# Residue edits in a minibinder against a Eubacteriales acyltransferase

The starting design, a 71-residue minibinder, lay along an acyltransferase from Eubacteriales, meeting it with a loop, a strand and a helix.

Target: MQPKRKTPYYLGRLCDGTSICPNLVGGGTVRIGKGSEIGERCRISIANSLEIGEKVLLSPNVYITDCDHEYRDVDVPVIDQGIVQRGQKVSIGEGSYIGINAVIVGNVRIGRHCVVGANSVVTKDVPDYCVAVGSPAKVIKNMKN

Starting design: RPPRVLPIRVILDADEPGPPIVRRFRLPDLPYEIVVRREGGSIEVDVREPASDGRDADAIDLALRIARALR

Predicted complex (target, then binder):
Amino acid sequence: MQPKRKTPYYLGRLCDGTSICPNLVGGGTVRIGKGSEIGERCRISIANSLEIGEKVLLSPNVYITDCDHEYRDVDVPVIDQGIVQRGQKVSIGEGSYIGINAVIVGNVRIGRHCVVGANSVVTKDVPDYCVAVGSPAKVIKNMKN
Amino acid sequence: RPPRVLPIRVILDADEPGPPIVRRFRLPDLPYEIVVRREGGSIEVDVREPASDGRDADAIDLALRIARALR
Repeated sequence: MQPKRKTPYYLGRLCDGTSICPNLVGGGTVRIGKGSEIGERCRISIANSLEIGEKVLLSPNVYITDCDHEYRDVDVPVIDQGIVQRGQKVSIGEGSYIGINAVIVGNVRIGRHCVVGANSVVTKDVPDYCVAVGSPAKVIKNMKN
Repeated sequence: RPPRVLPIRVILDADEPGPPIVRRFRLPDLPYEIVVRREGGSIEVDVREPASDGRDADAIDLALRIARALR
């Protein structure tokens, strides 16, 4: 079962041992909590799940995706390796602020009341009440301490 | 054989409930069938038959625009 698909990345799977399984692609769900603002030029590319809590502020030009191209087969061009789809999801907890031009990629939980700095690339979880900056983003402060 | 494409769904929660809505339509010059539902304070927009790669950011953007217009 794969809710995301492109023909090359679904090859060879047999559902019943007698035929090739149907390819299954797409199916992303995006939920945006009340009071949240999505800035101009934000781009959301979701094959599985994005959950945005209440009163979240996405600054302009934020890019969010729960998947990317597979690249680890060094003998195959990246465009031919398909999309990484491992049930990944992105969530952003209530009250968080995502700075302009930030990128959020993969299986990432950003907690409640977080600050993600401008131009940051978030690939790992950010705990509640934390500030994360950089590419790759790192937690530099816990605002409750 | 072309892949089966699951619908993309956008749900926008709103501060106040509104009248129930169930609408199905297509926009001119777009291949998408759009289903809009409002129950209570949530607006749900399904975009059916999106692009074959399963990451149709254009379909998500369209669904967000529709949901915002109804909020």

The binder's opening loop and first strand formed backbone hydrogen bonds along target residues Asn23 to Ile32. From its helix, Ile60 rested against target Val30, Ile44 and Ile46, and Asp58 formed a salt bridge with target Arg43.

All structures and binding changes here were computed, not measured. Each mutant was made from, and compared with, the best design so far, termed the reference. Edited residues always belong to the binder.

## Arg4 to Ser and Leu64 to Phe

These edits were predicted to be highly detrimental to binding. Arg4 had made backbone bonds with target Asn23 and Val25, and Leu64 had contacted target Ile32. The mutant could not be placed reliably. A phenyl ring may have crowded the helix face, but neither edit was isolated.

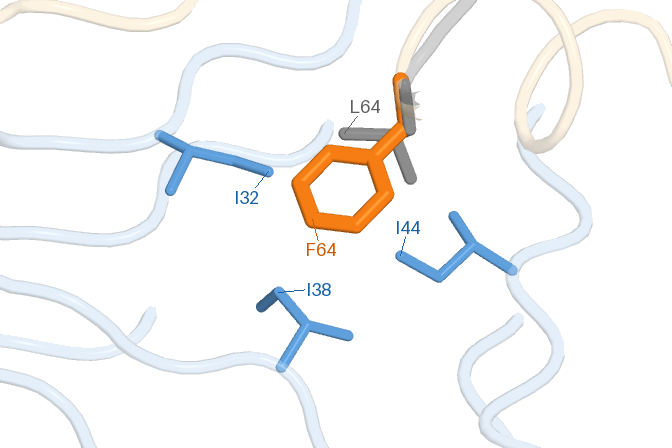
Leu64 to Phe, overlaid on the earlier pose, with the old side chain gray, the new one orange and target Ile32, Ile38 and Ile44 blue. Throughout, dashed lines are the polar contacts of just the one model drawn; the text follows the consensus of the predictions, so the two can differ.

## Asp13 to Glu and Asp56 to Asn

With these edits, predicted affinity increased, and the mutant became the reference. Glu13 lost the salt bridge to target Arg31 but kept the backbone bond to Ile32 and contacts with Gly33 and Lys34. Asn56 grazed target Gly26, Gly27, Ile46 and Ala47, whereas Asp56 had no steady contact. A neutral amide may suit this uncharged patch, although either edit could explain the gain.

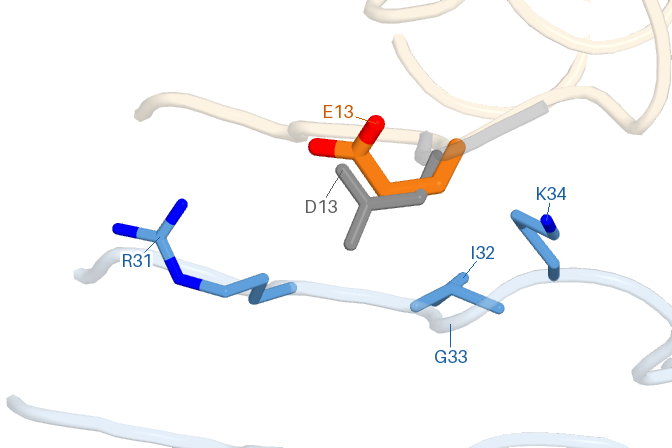
Asp13 to Glu, with target Arg31, Ile32, Gly33 and Lys34.

## Val10 to Ile and Ala57 to Arg

Engineering in this pair gave a far looser predicted partner. Val10 had only brushed target Val30, while Ala57 had sat against target Arg43 and Ser45. No dependable complex emerged. A long cation beside target Arg43 could cause both crowding and repulsion, though Ile10 may have contributed.

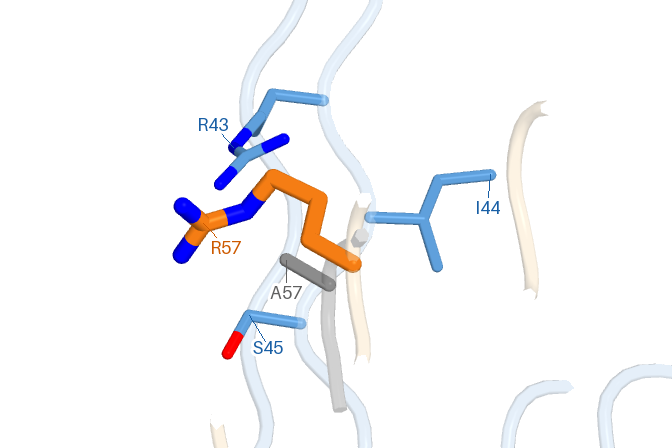
Ala57 to Arg, overlaid on the earlier pose, with target Arg43, Ile44 and Ser45.

## Glu13 to Lys and Asp58 to Tyr

Computed affinity declined steeply from the reference, and the binding mode became uncertain. Lys13 put a positive charge at a position adjoining target Lys34, and Tyr58 removed the acid that had paired with target Arg43. Both plausibly weakened the electrostatic match to these basic residues.

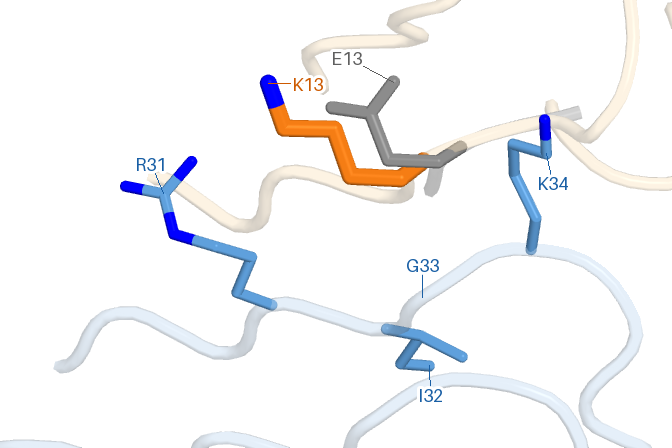
Glu13 to Lys, overlaid on the earlier pose, with target Arg31, Ile32, Gly33 and Lys34.

## Asn56 to Tyr and Arg68 to Phe

This mutant had greatly decreased predicted affinity. Tyr56 met target Pro22 instead of the patch near Gly27, and Phe68 lost arginine's hydrogen bond to the backbone of target Ile38. The binder shifted, pulling Ala57 off target Arg43 and Ser45. The rings may have been poor substitutes for polar groups facing target backbone.

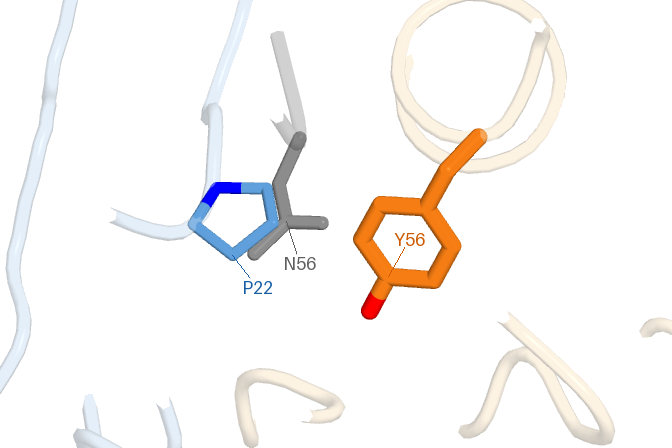
Asn56 to Tyr, with the old binder overlaid on the new pose and target Pro22 drawn.

## Leu6 to Asn and Ile8 to Leu

These edits sent modelled binding sharply down. Leu6 had made backbone bonds with target Val25 and Gly27, and Ile8 had lightly touched target Gly27 and Gly28. No trustworthy placement was found. Asparagine and leucine generally favor extended backbone less than the residues they replaced, which may have disturbed the pairing.

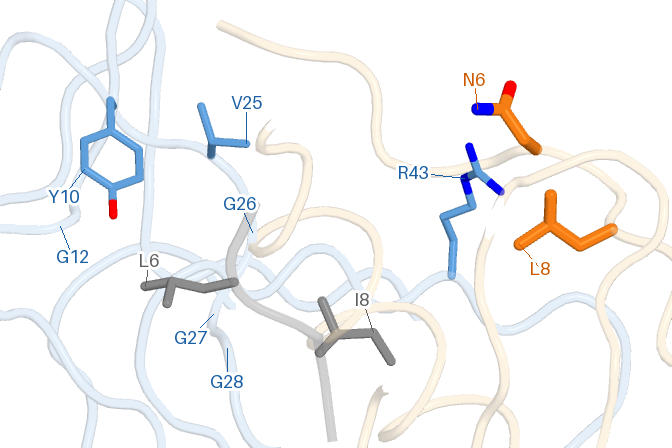
Leu6 to Asn and Ile8 to Leu, overlaid on the earlier pose, with target Tyr10, Gly12, Val25 to Gly28 and Arg43.

## Ile60 to Asn and Arg68 to Ala

The pair appeared severely detrimental to predicted binding, leaving the complex poorly defined. Asn60 put a polar amide where isoleucine had covered target Val30, Ile44 and Ile46. Ala68 lacked a side chain able to bond with the backbone of target Ile38. Either loss could have loosened the helix.

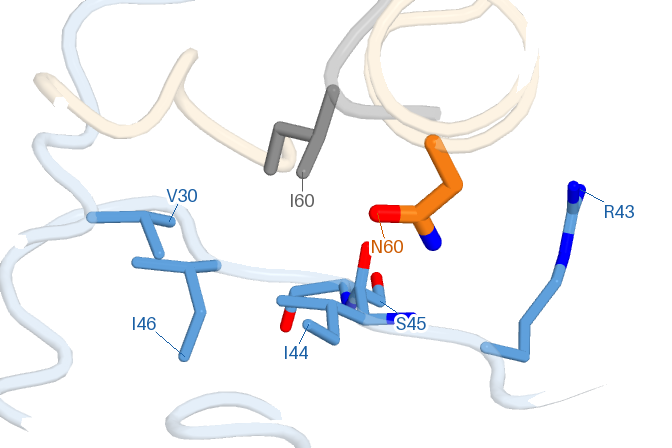
Ile60 to Asn, overlaid on the earlier pose, with target Val30 and Arg43 to Ile46.

## Ile11 to Met

With this edit, predicted affinity decreased. Met11 retained the backbone bonds to target Val30 and Ile32 and the contact with Arg31, so the contacts did not explain the decline. Isoleucine, which branches at its beta carbon, may support the strand better than flexible methionine.

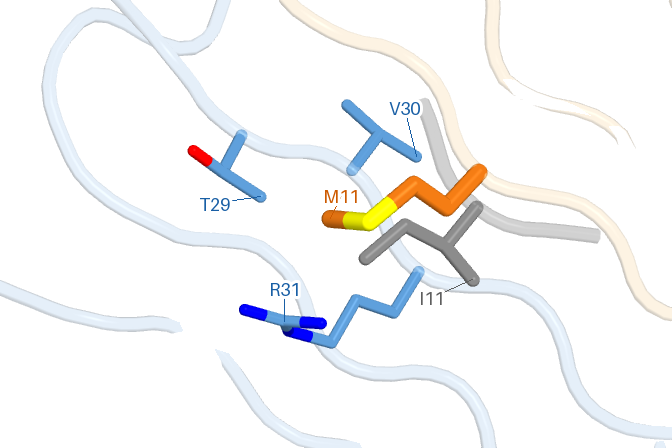
Ile11 to Met, with target Thr29, Val30 and Arg31.

## Ile8 to Leu and Ile11 to Ala

These edits made the binder a much looser partner in the model. Leu8 pressed closer to target Gly28, and Ala11 kept isoleucine's target partners, but the binder shifted. Both edits removed beta branching, and alanine also offered less nonpolar surface to target Arg31; their shares were not separable.

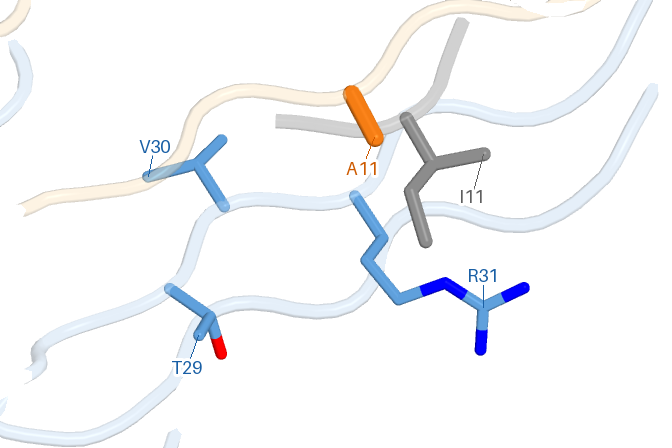
Ile11 to Ala, with target Thr29, Val30 and Arg31.

## Ala14 to Val

Computed affinity improved, and this edit was carried forward in the new reference. Like alanine, Val14 only skimmed target Lys34. Elsewhere, binder Pro3 gained contact with target Asn23, while binder Asp15 lost a bond to the backbone of target Gly35. The local contacts offered no explanation, though valine may have stiffened the loop after the strand.

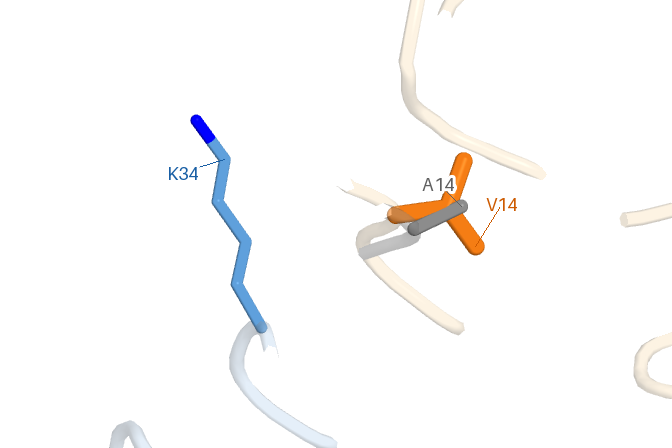
Ala14 to Val, with target Lys34.

## Leu12 to Met and Leu30 to Gln

This mutant roughly matched the reference in predicted affinity and was not adopted. Met12 touched target Ile32 more lightly than leucine had, and position 30 had no steady target contact in either form. A new salt bridge from binder Arg71 to target Glu37 may have offset the looser packing.

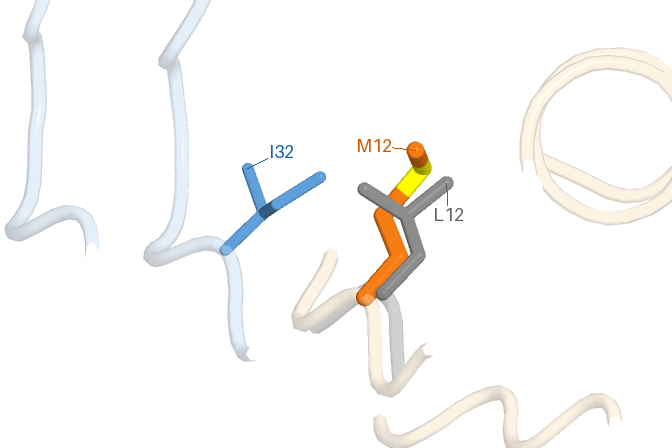
Leu12 to Met, with target Ile32.

## Pro7 to Arg and Glu49 to His

These edits left modelled binding essentially flat, and the reference stood. Pro7 had grazed target Gly27 and Gly28; Arg7, which has the backbone NH that proline lacks, made backbone bonds with target Gly26 and Gly28. His49 newly brushed target Leu11. The binder shifted, and its opening loop traded old contacts for new ones at target Asn23 and Val25.

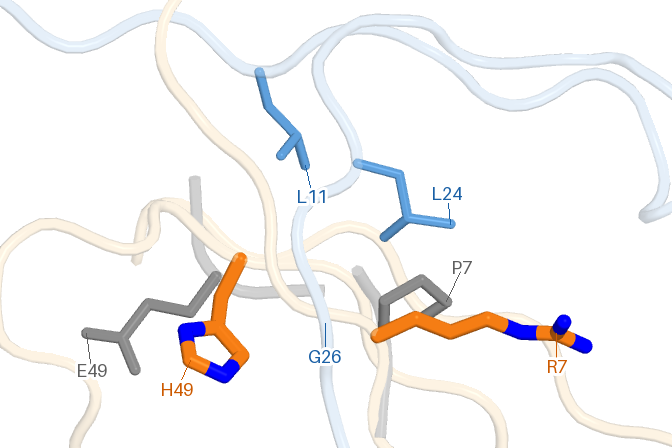
Pro7 to Arg and Glu49 to His, with the old binder overlaid on the new pose and target Leu11, Leu24 and Gly26 drawn.

## Pro7 to Arg

Alone, this edit appeared strongly detrimental to predicted binding. Arg7 contacted target Leu24 and bonded with the backbone of Gly28. The binder again shifted, Pro3 leaving target Asn23 and Val25 and Arg4 losing its bond to Asn23. Proline may have held the loop in shape, and His49 apparently compensated in the preceding mutant.

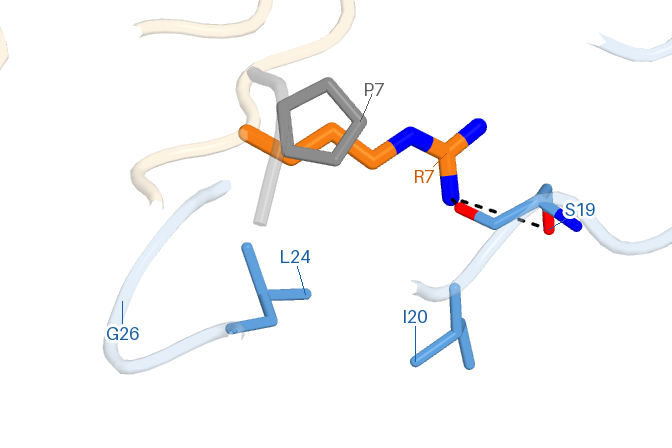
Pro7 to Arg, with the old binder overlaid on the new pose and target Ser19, Ile20, Leu24 and Gly26 drawn.

## Ile11 to Thr

With threonine here, expected affinity fell greatly. Thr11 kept the contacts with target Val30, Arg31 and Ile32, but the binder moved and Arg4 lost its backbone bonds to target Asn23 and Val25. Threonine is also beta-branched, suggesting that nonpolar bulk mattered as well as shape.

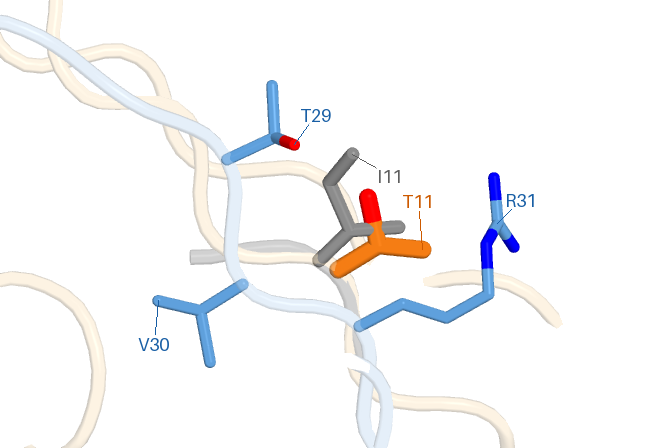
Ile11 to Thr, with target Thr29, Val30 and Arg31.

## Pro3 to Leu and Leu12 to Ala

Introducing these edits produced a far looser predicted partner. Leu3 kept proline's contact with target Asn23 but not Val25, and Ala12 scarcely reached target Ile32. The binder shifted, and Leu64 left target Ile38. Thinner hydrophobic cover at both ends of the paired segment may have been responsible.

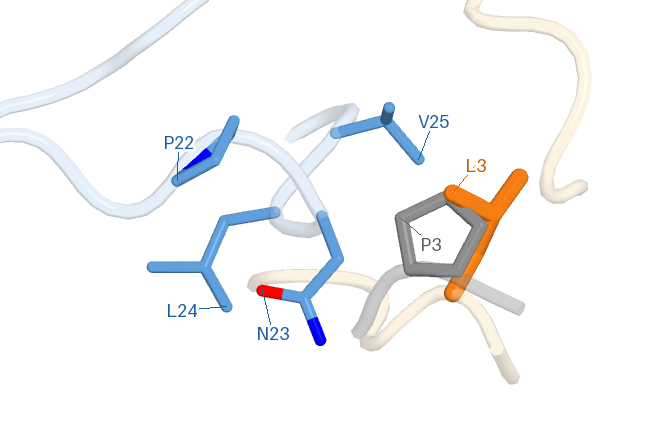
Pro3 to Leu, with target Pro22, Asn23, Leu24 and Val25.

## Arg9 to Lys

Computed affinity showed a large decline, with no credible binding mode. Arg9 had made backbone bonds with target Gly28 and Val30 and lain against Thr29. Lysine preserves both charge and backbone, so arginine's longer reach or flat guanidinium group may have mattered, although the contacts did not establish why.

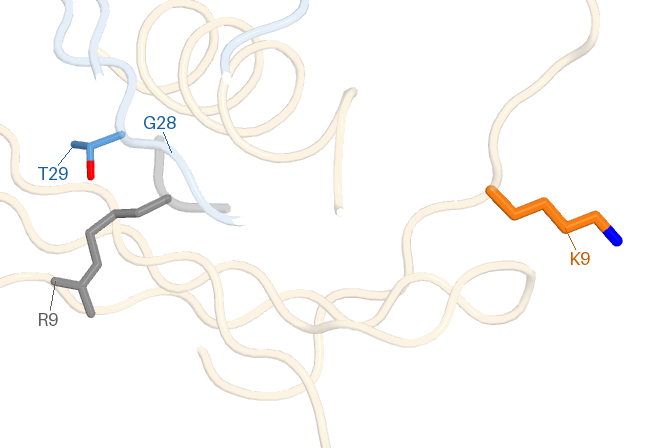
Arg9 to Lys, overlaid on the earlier pose, with target Gly28 and Thr29.

## Ile11 to Gln

This mutant's predicted affinity was far below that of the reference, and its position on the target was unresolved. Glutamine offered neither branching at the beta carbon nor isoleucine's nonpolar surface against target Arg31, consistent with the other substitutions here.

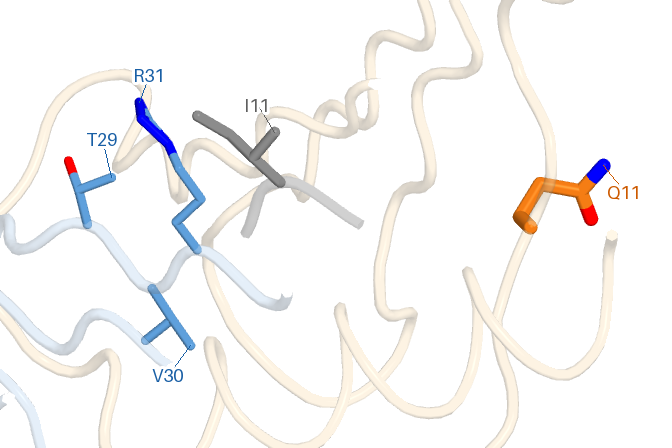
Ile11 to Gln, overlaid on the earlier pose, with target Thr29, Val30 and Arg31.

## What the predictions favored

The best design carried Asp13 to Glu, Ala14 to Val and Asp56 to Asn. It was predicted to bind far better than the start, with a confidently modelled interface.

Final design: RPPRVLPIRVILEVDEPGPPIVRRFRLPDLPYEIVVRREGGSIEVDVREPASDGRNADAIDLALRIARALR

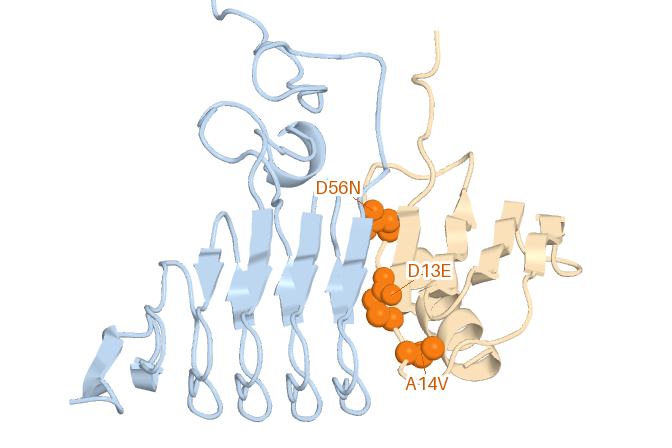
The final complex, with the target pale blue, the binder pale orange and side chains differing from the start as orange spheres.

The predictions favored a binder that paired its backbone along target Asn23 to Ile32, through binder positions 4, 6, 9, 11 and 13. Single edits supported proline at 7, arginine at 9, isoleucine at 11 and valine at 14.

Evidence elsewhere came from paired edits and was less certain. It favored hydrophobic binder residues at 12, 60 and 64, covering target Ile32, Val30, Ile44, Ile46 and Ile38. Near target Arg43, it favored a small residue at 57 and an acid at 58. Glu13 suited the region by target Lys34, while Asn56 bonded to the backbone of target Gly27 and Ile46, and Arg68 to that of Ile38.

The predictions argued against polar or small residues at binder position 11 and, more tentatively, against polarity at 60, added positive charge beside target Lys34 or Arg43, and aromatic replacements at 56, 58, 64 and 68.